The target is DNA-directed RNA polymerase subunit h, from unclassified viruses.

Target sequence: MNDYEPGLVYNNLVKMMNYRGVKLNSEPFDSDALVQKLNHYEFATIVGTRDKSDPRGAATVIAVLIAPKSKYANTSGNFKKLLSNLPKVRDDQNLDVIFVSEMPLTIHIKKLMIVHRLKNPKVMLEDHSYEMFLIEKPKHASVPLHIIATDKEINDFCNKYKKNKNDFGKILQSDVQAVWLGLRPGMCVKIIRISENAGNAIAYRICIKG

Starting minibinder: MSKEEIKKEIAKKYEKKLKEEGAKYGVREVDLKYEDNEFKLKIKGKLKNPPEAQDSLFKIFQEYFRELRKVD

Computed backbone of the complex, before any changes:
């Protein structure tokens, strides 16, 4: 039993890293260590790596859980300190950073993130509130299974059936499934539906901005 | 063995896994094949305990696609 909201979010961020194909660098904090970390630093991180064989590409992936009512989520100046402490990007990979705050970040902070991304094109920044991660949303959806597709799979399908990616259904980058999988525009996902009547269980969707 | 033949054997292995695990959750039919440079899947049933079923089947599908990628 853990009704401490940051604890629920932390545990689900660990699960999200698995959805994103990330191997963690170290063991996650237990409940007591997490509370201590959040009280002292006002944030906690989960760090891992994804190798180049994953369709989403090689990356260092950092989830930053910002404590409730933290100064880091309340002012642009303090949020800049989180940005300045991000590790340098390695030459052969991206740096994916996921900020998670109790409430949605302010428009001023989101503008800082846009500026940072423009100056650092290999740094992929995203932000979500605790609500996205209070439960393991993909597991509790009645929607079909979503599994990342490789470029080879998509090319082979399109060539065989003489189709373009433009013919695929769409999935918004903001969709719960896309967030948990870490989809970016242009990436595709396999949809596997199990039903009484369907013959072919596979469909594809392409991620778009939104 | 050719890459095509290896992928066909992988499909048979994972079809069996999907049948065995899926039966626990109300899956009645599974047909997983690899042919003509394409995997084909037919999977029918009325899922019992959908969150657990989806979690279990998701892991099997992820493993299958990971093994297919290794052949390439």
């Amino acid at each position: 039993m853990n009704d401490y909201e940051p604890g629920l979010v932390y545990n689900n961020l660990v699960k999200m890293m698995n959805y994103r194909g990330v191997k963690l660098n170290s063991e996650p904090f237990d409940s007591d260590a997490l509370v201590q970390k959040l009280n002292h630093y006002e944030f906690a991180t989960i760090v891992g790596t994804r190798d180049k064989s994953d369709p989403r590409g090689a990356a260092t992936v950092i989830a930053v859980l910002i404590a409730p009512k933290s100064k880091y989520a309340n002012t642009s100046g303090n949020f800049k300190k989180l940005l300045s402490n991000l590790p340098k990007v390695r030459d052969d990979q991206n740096l994916d950073v996921i900020f998670v705050s109790e409430m949605p970040l302010t428009i001023h902070i989101k503008k800082l993130m846009i500026v940072h991304r423009l100056k650092n094109p290999k740094v992929m920044l995203e932000d979500h509130s605790y609500e996205m991660f209070l439960i393991e949303k993909p597991k509790h959806a009645s929607v079909p299974l979503h599994i990342i597709a490789t470029d080879k799979e998509i090319n082979d399908f399109c060539n065989k059936y003489k189709k373009n990616k433009n013919d695929f259904g769409k999935i918004l980058q903001s969709d719960v499934q896309a967030v948990w999988l870490g989809l970016r525009p242009g990436m595709c996902v396999k949809i596997i539906r199990i039903s009484e009547n369907a013959g072919n269980a596979i469909a594809y969707r392409i991620c778009i901005k939104g | 063995m050719s890459k095509e033949e290896i992928k066909k054997e992988i499909a048979k292995k994972y079809e069996k896994k999907l049948k065995e695990e899926g039966a626990k959750y109300g899956v009645r039919e599974v047909d997983l094949k690899y042919e003509d440079n394409e995997f084909k899947l037919k999977i029918k049933g009325k899922l019992k305990n959908p969150p657990e079923a989806q979690d279990s089947l998701f892991k099997i599908f992820q493993e299958y696609f990971r093994e297919l990628r290794k052949v390439d």

Every structure and binding outcome described here is a computational prediction, not a measurement.

## Trial 1: Gln62→Glu

Gln62, in the binder's second helix, grazes target Ile147. As a result of Gln62→Glu, predicted affinity rises, and this design becomes the template for further changes. Glu62 lightly touches target Ile147 and Ile148, while binder Leu41 gains contact with target Ile192. The new charge finds no salt-bridge partner, so the benefit may be indirect.

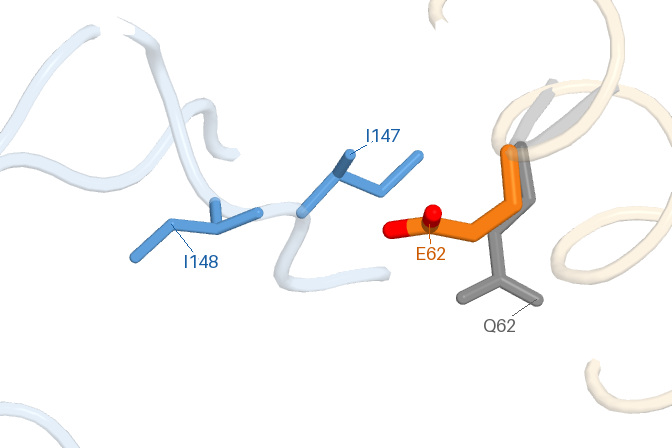
Gln62→Glu beside target Ile147 and Ile148, with the old side chain gray, the new one orange and target residues blue. These views use one predicted model apiece and draw its polar contacts as dashes; some don't hold up in repeat predictions, and the text doesn't count them.

## Trial 2: Lys46→Ala

Binder Lys46 lies in a loop against target Glu196. The change destabilizes the modelled complex and is dropped. Ala46 still touches Glu196, but binder Gln54 loses its contacts with target Val143 and Leu145, bonding to the Ala141 backbone instead. A long, positive side chain may suit the acidic Glu196 better, even without a salt bridge.

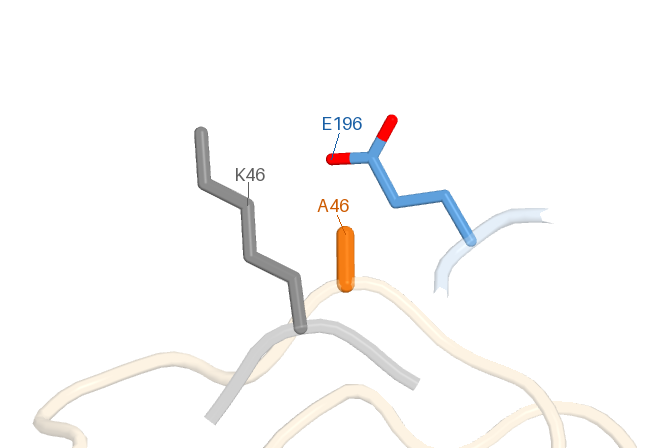
Lys46→Ala beside target Glu196.

## Trial 3: Leu41→Phe and Gln54→Ser

Leu41, on the binder's second strand, rests against target Ile192, Ala201 and Ile202. Gln54, in the second helix, touches target Leu145 and hydrogen-bonds to the Val143 backbone. Here the pair sharply lowers predicted binding, and the template stays. The variant cannot be placed reliably. Phenylalanine may crowd its site, or serine may be too short to replace glutamine's contacts.

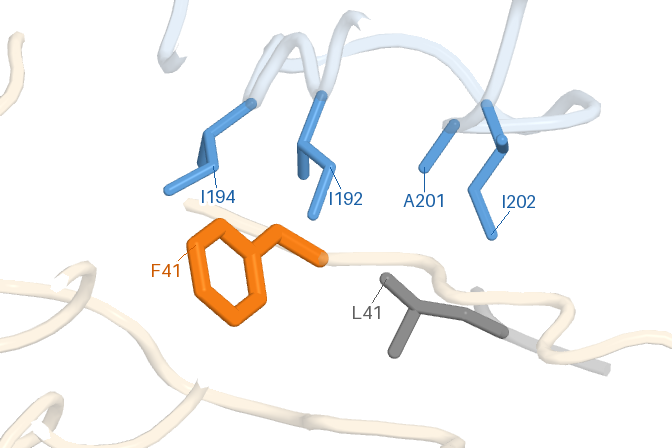
Leu41→Phe, laid onto the earlier design's pose, with target Ile192, Ile194, Ala201 and Ile202.

## Trial 4: Leu57→Tyr and Phe61→Tyr

In the binder's second helix, Leu57 brushes target Leu145 and Ile194, and Phe61 lies against Leu145, Ile147 and Ile192. With both tyrosines, much predicted affinity is lost, and neither is kept. No trustworthy binding arrangement emerges. Both add a hydroxyl near a hydrophobic surface, where burial without a hydrogen-bond partner is costly, though either could be responsible.

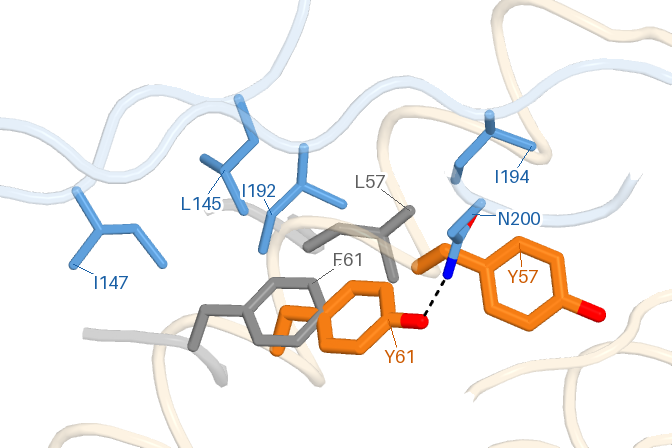
Leu57→Tyr and Phe61→Tyr with target Leu145, Ile147, Ile192, Ile194 and Asn200.

## Trial 5: Glu15→Asn

Glu15, in the binder's first helix, has no lasting contact with the target. Glu15→Asn stabilizes the computed complex and joins the template. Asn15 makes no lasting contact either, so the interface does not explain the gain.

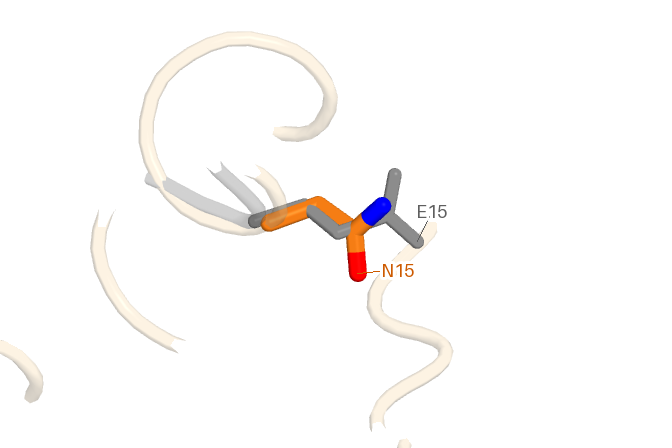
Glu15→Asn, with no target residue close enough to be drawn.

## Trial 6: Asp55→Glu and Asp72→Glu

Asp55, in the binder's second helix, touches target Lys139 but sits near the like-charged Glu136. Asp72, at the binder's C-terminus, forms a salt bridge with target Lys152. Here lengthening both acids lowers predicted binding, and the pair is set aside.

Glu55 escapes Glu136 and forms a salt bridge with Lys139, while Glu72 loses the bridge to Lys152. Binder Arg69 gains bonds to target Ile148 and Glu153 but approaches the positive Lys190. The trouble plausibly lies near the C-terminus, although the changes are not separated.

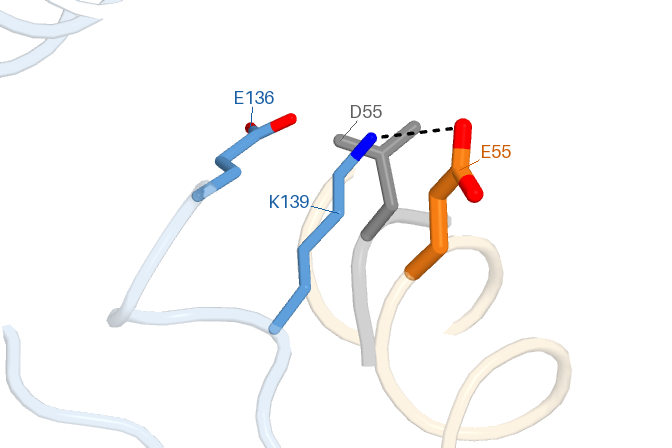
Asp55→Glu with target Glu136 and Lys139.

## Trial 7: Leu41→Val and Pro51→Lys

Binder Leu41 contacts target Ile192, Ala201 and Ile202, and Pro51, in the second helix, leans on target Lys139. As a result of these changes, predicted affinity falls, and the template stands. Val41 keeps Ile202 and makes a backbone hydrogen bond with Ala201, but no longer reaches Ile192. Lys51 only skims Lys139, and binder Gln54 and Asp36 lose their hydrogen bonds to the target. Reduced hydrophobic contact and repulsion between the lysines could both contribute.

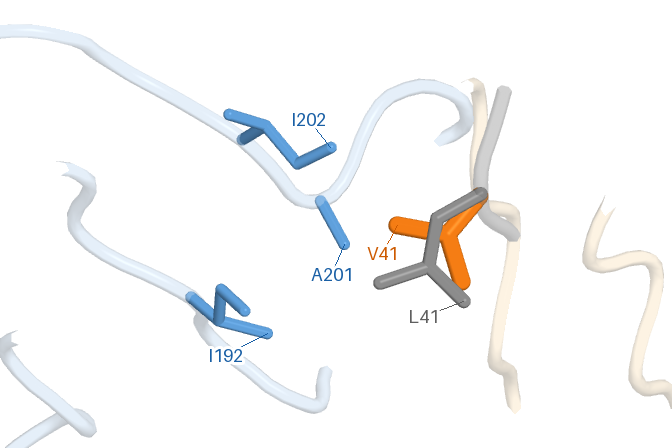
Leu41→Val with target Ile192, Ala201 and Ile202.

## Trial 8: Gln54→His and Asp55→Glu

Binder Gln54 bonds to the backbone of target Val143 and touches Leu145, while binder Asp55 sits by target Lys139 and Glu136. Together the changes stabilize the predicted complex, and both enter the template. His54 gives up the Val143 bond but lies against Lys139 and Leu145. Glu55 pairs with Lys139, clear of Glu136, and binder Arg28 gains a salt bridge with target Glu196. The ring's flat surface and better charge pairing are both plausible benefits.

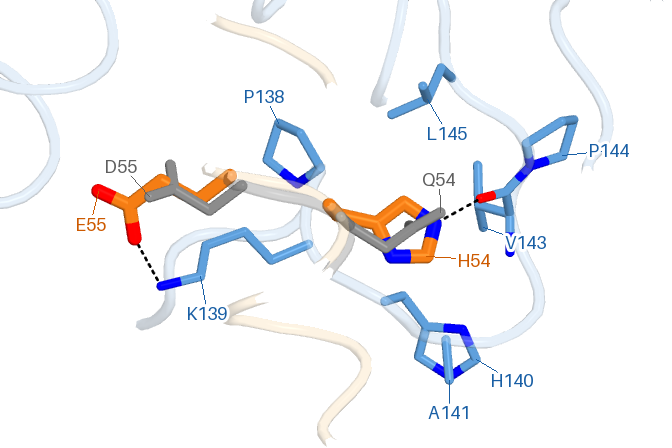
Gln54→His and Asp55→Glu with the target stretch from Pro138 to Leu145, including Lys139 and Val143.

## Trial 9: Glu38→Ala and Phe65→Arg

Glu38, on the binder's second strand, forms a salt bridge with target Lys160 and a hydrogen bond with Tyr161. Phe65, in the second helix, covers target Ile147 and Lys190. Here predicted binding drops steeply, and both changes are discarded. The variant's placement is too uncertain to read contacts from. Alanine cannot make glutamate's polar bonds, and arginine would bring positive charge toward Lys190, so either could be damaging.

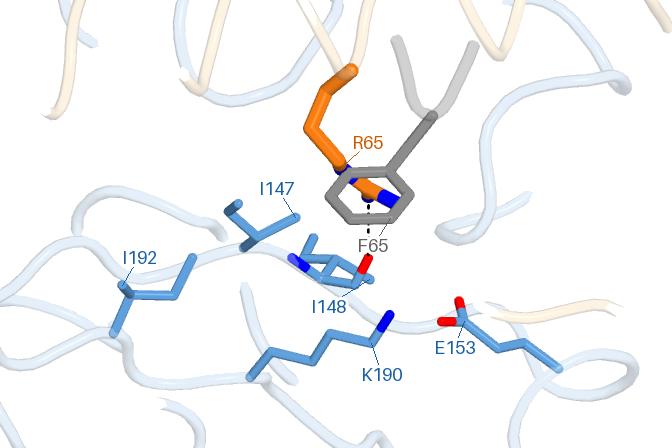
Phe65→Arg with target Ile147, Ile148, Glu153, Lys190 and Ile192.

## Trial 10: Phe65→Tyr

Binder Phe65, against target Ile147 and Lys190, now changes alone. As a result of the added hydroxyl, predicted affinity suffers a large loss, so phenylalanine stays. Tyr65 keeps both contacts and hydrogen-bonds to target Glu153 and Lys190, but the binder shifts. Its Leu41 leaves target Ile192, its Pro51 leaves Lys139, and its Arg28 loses the salt bridge with Glu196. Accommodating a polar group here apparently costs more across the interface than the new bonds return.

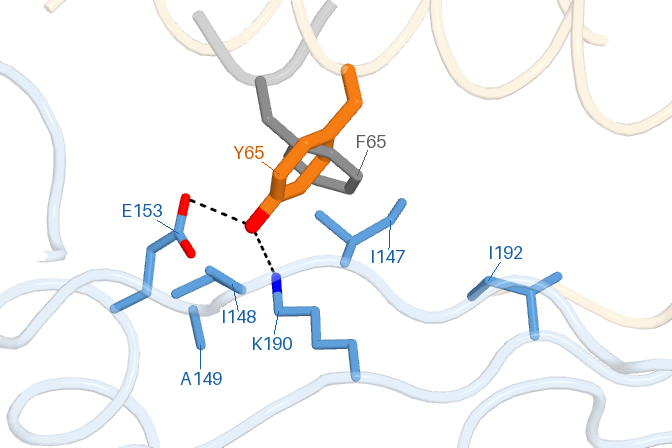
Phe65→Tyr with target Ile147, Ile148, Ala149, Glu153, Lys190 and Ile192.

## Trial 11: Lys17→Ile and Lys44→Arg

Lys17, in the binder's first helix, has no persistent target contact, and Lys44, on the second strand, touches target Ala198. The pair stabilizes the modelled complex and is carried into the template. Ile17 stays off the interface and Arg44 still touches Ala198, so the contacts explain neither the gain nor which change brings it.

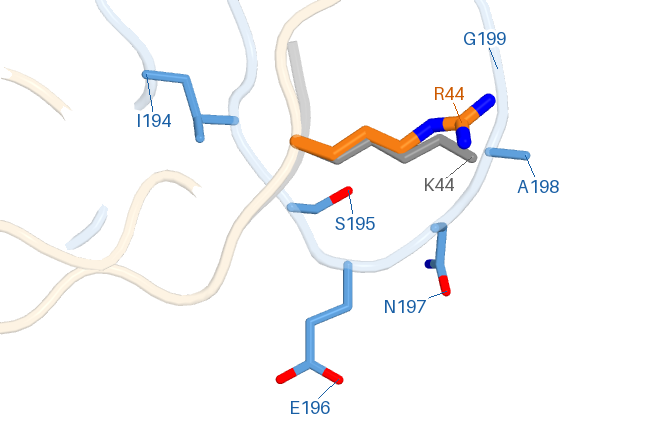
Lys44→Arg beside the target loop from Ile194 to Gly199, including Ala198.

## Trial 12: Phe39→Arg and Gly45→Tyr

On the binder's second strand, Phe39 sits against target Lys190 and Ile202, and Gly45 makes backbone hydrogen bonds with target Ser195 and Glu196. Here the changes greatly lower predicted binding, and neither is retained. No dependable bound arrangement is found. Arginine may be repelled by Lys190, and a bulky tyrosine may obstruct the close backbone approach that glycine permits.

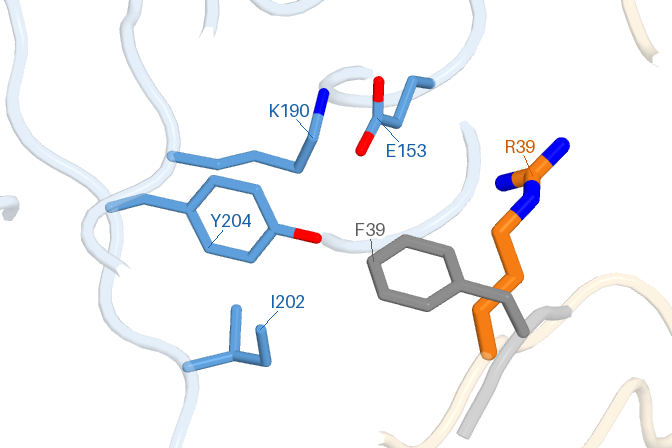
Phe39→Arg, laid onto the earlier design's pose, with target Glu153, Lys190, Ile202 and Tyr204.

## Trial 13: Asp36→Ala and Lys46→Met

Both residues are in binder loops: Asp36 hydrogen-bonds through its backbone to target Lys160, and Lys46 lies along target Glu196. As a result of removing both charges, predicted affinity falls a long way, and the template is unchanged.

Ala36 keeps the backbone bond and touches Lys160, but Met46 scarcely reaches Glu196. Binder Pro51 loses contact with target Lys139, and binder Phe58 with Ile147. Each removed charge complemented its target neighbour, so weaker attraction is a likely reason, consistent with Lys46→Ala.

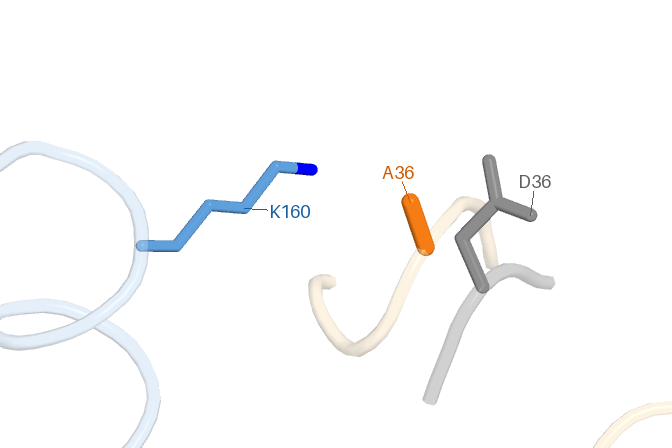
Asp36→Ala beside target Lys160.

## Trial 14: Asp72→Tyr

In the current template, the binder's terminal Asp72 only brushes target Lys152. The change destabilizes the computed complex and is not adopted. Tyr72 makes fuller contact with Lys152 but has no negative charge on its side chain. Since glutamate here was also part of a weaker prediction, a short acid may fit best.

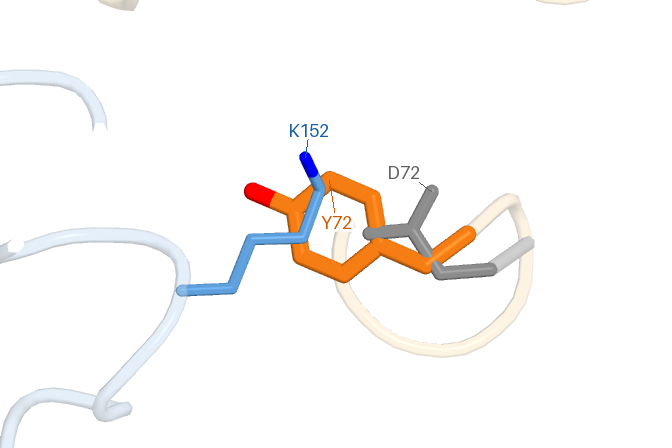
Asp72→Tyr beside target Lys152.

## Trial 15: Pro51→Gln

Binder Pro51 rests on target Lys139. Here Pro51→Gln keeps predicted binding about steady, and the template retains proline. Gln51 preserves the Lys139 contact and adds a hydrogen bond to target His140. That bond may merely replace one with water, yielding little net benefit.

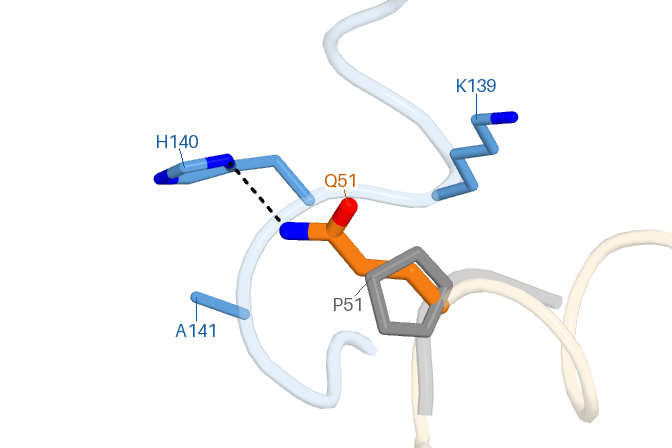
Pro51→Gln with target Lys139, His140 and Ala141.

## Trial 16: Glu55→Asp

Binder Glu55 forms a salt bridge with target Lys139. As a result of restoring aspartate, predicted affinity is essentially neither gained nor lost, and Glu55 stays. Asp55 keeps the bridge, though it again lies near target Glu136. Either acid seems adequate, which suggests that His54 supplied most of the gain in trial 8.

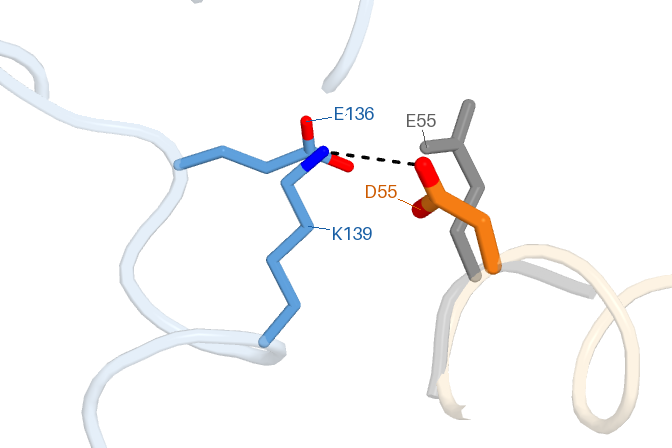
Glu55→Asp with target Glu136 and Lys139.

## The resulting design

The best design is the template from trial 11, carrying Glu15→Asn, Lys17→Ile, Lys44→Arg, Gln54→His, Asp55→Glu and Gln62→Glu. It is predicted to bind far better than the starting minibinder, with a confidently modelled interface.

Final sequence: MSKEEIKKEIAKKYNKILKEEGAKYGVREVDLKYEDNEFKLKIRGKLKNPPEAHESLFKIFEEYFRELRKVD

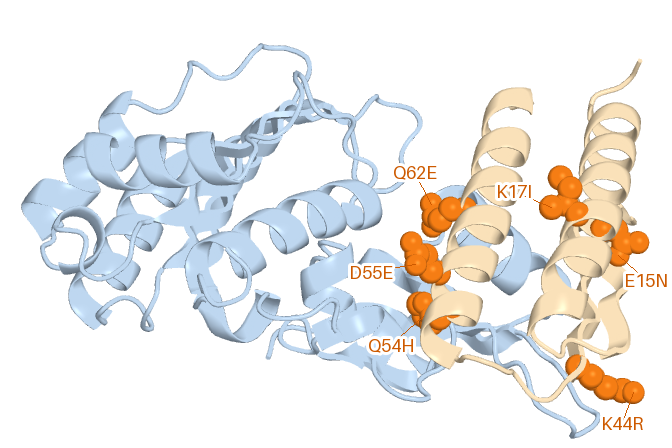
The whole final complex, with the target pale blue, the binder pale orange and side chains that differ from the start as orange spheres.

## What the target wants

The predictions favor nonpolar side chains over the target's Leu145, Ile147, Ile192, Ile194 and Ile202. The binder supplies phenylalanines at 39, 58, 61 and 65, along with Leu41, Ile43 and Leu47. The clearest case is position 65, where one added hydroxyl is enough to weaken the predicted complex greatly. The support for Phe39, Leu41 and Phe61 comes from paired changes, while Ile43, Leu47 and Phe58 are untested.

Around this core, the predictions favor complementary charges on the binder: Asp36 and Glu38 near target Lys160, Lys46 by Glu196, either acid at 55 for Lys139, and Asp72 near Lys152. Binder His54 suits the surface formed by target Pro138, Lys139 and Leu145, and Gly45 allows backbone pairing with Ser195 and Glu196. Position 51 accepts proline or glutamine.

The predictions argue against polar groups in the hydrophobic core and, more tentatively, against resizing Leu41, adding bulk at 45 or placing positive charges beside target Lys139 and Lys190. An extra hydrogen bond or contact is worth pursuing only when the rest of the interface stays in place.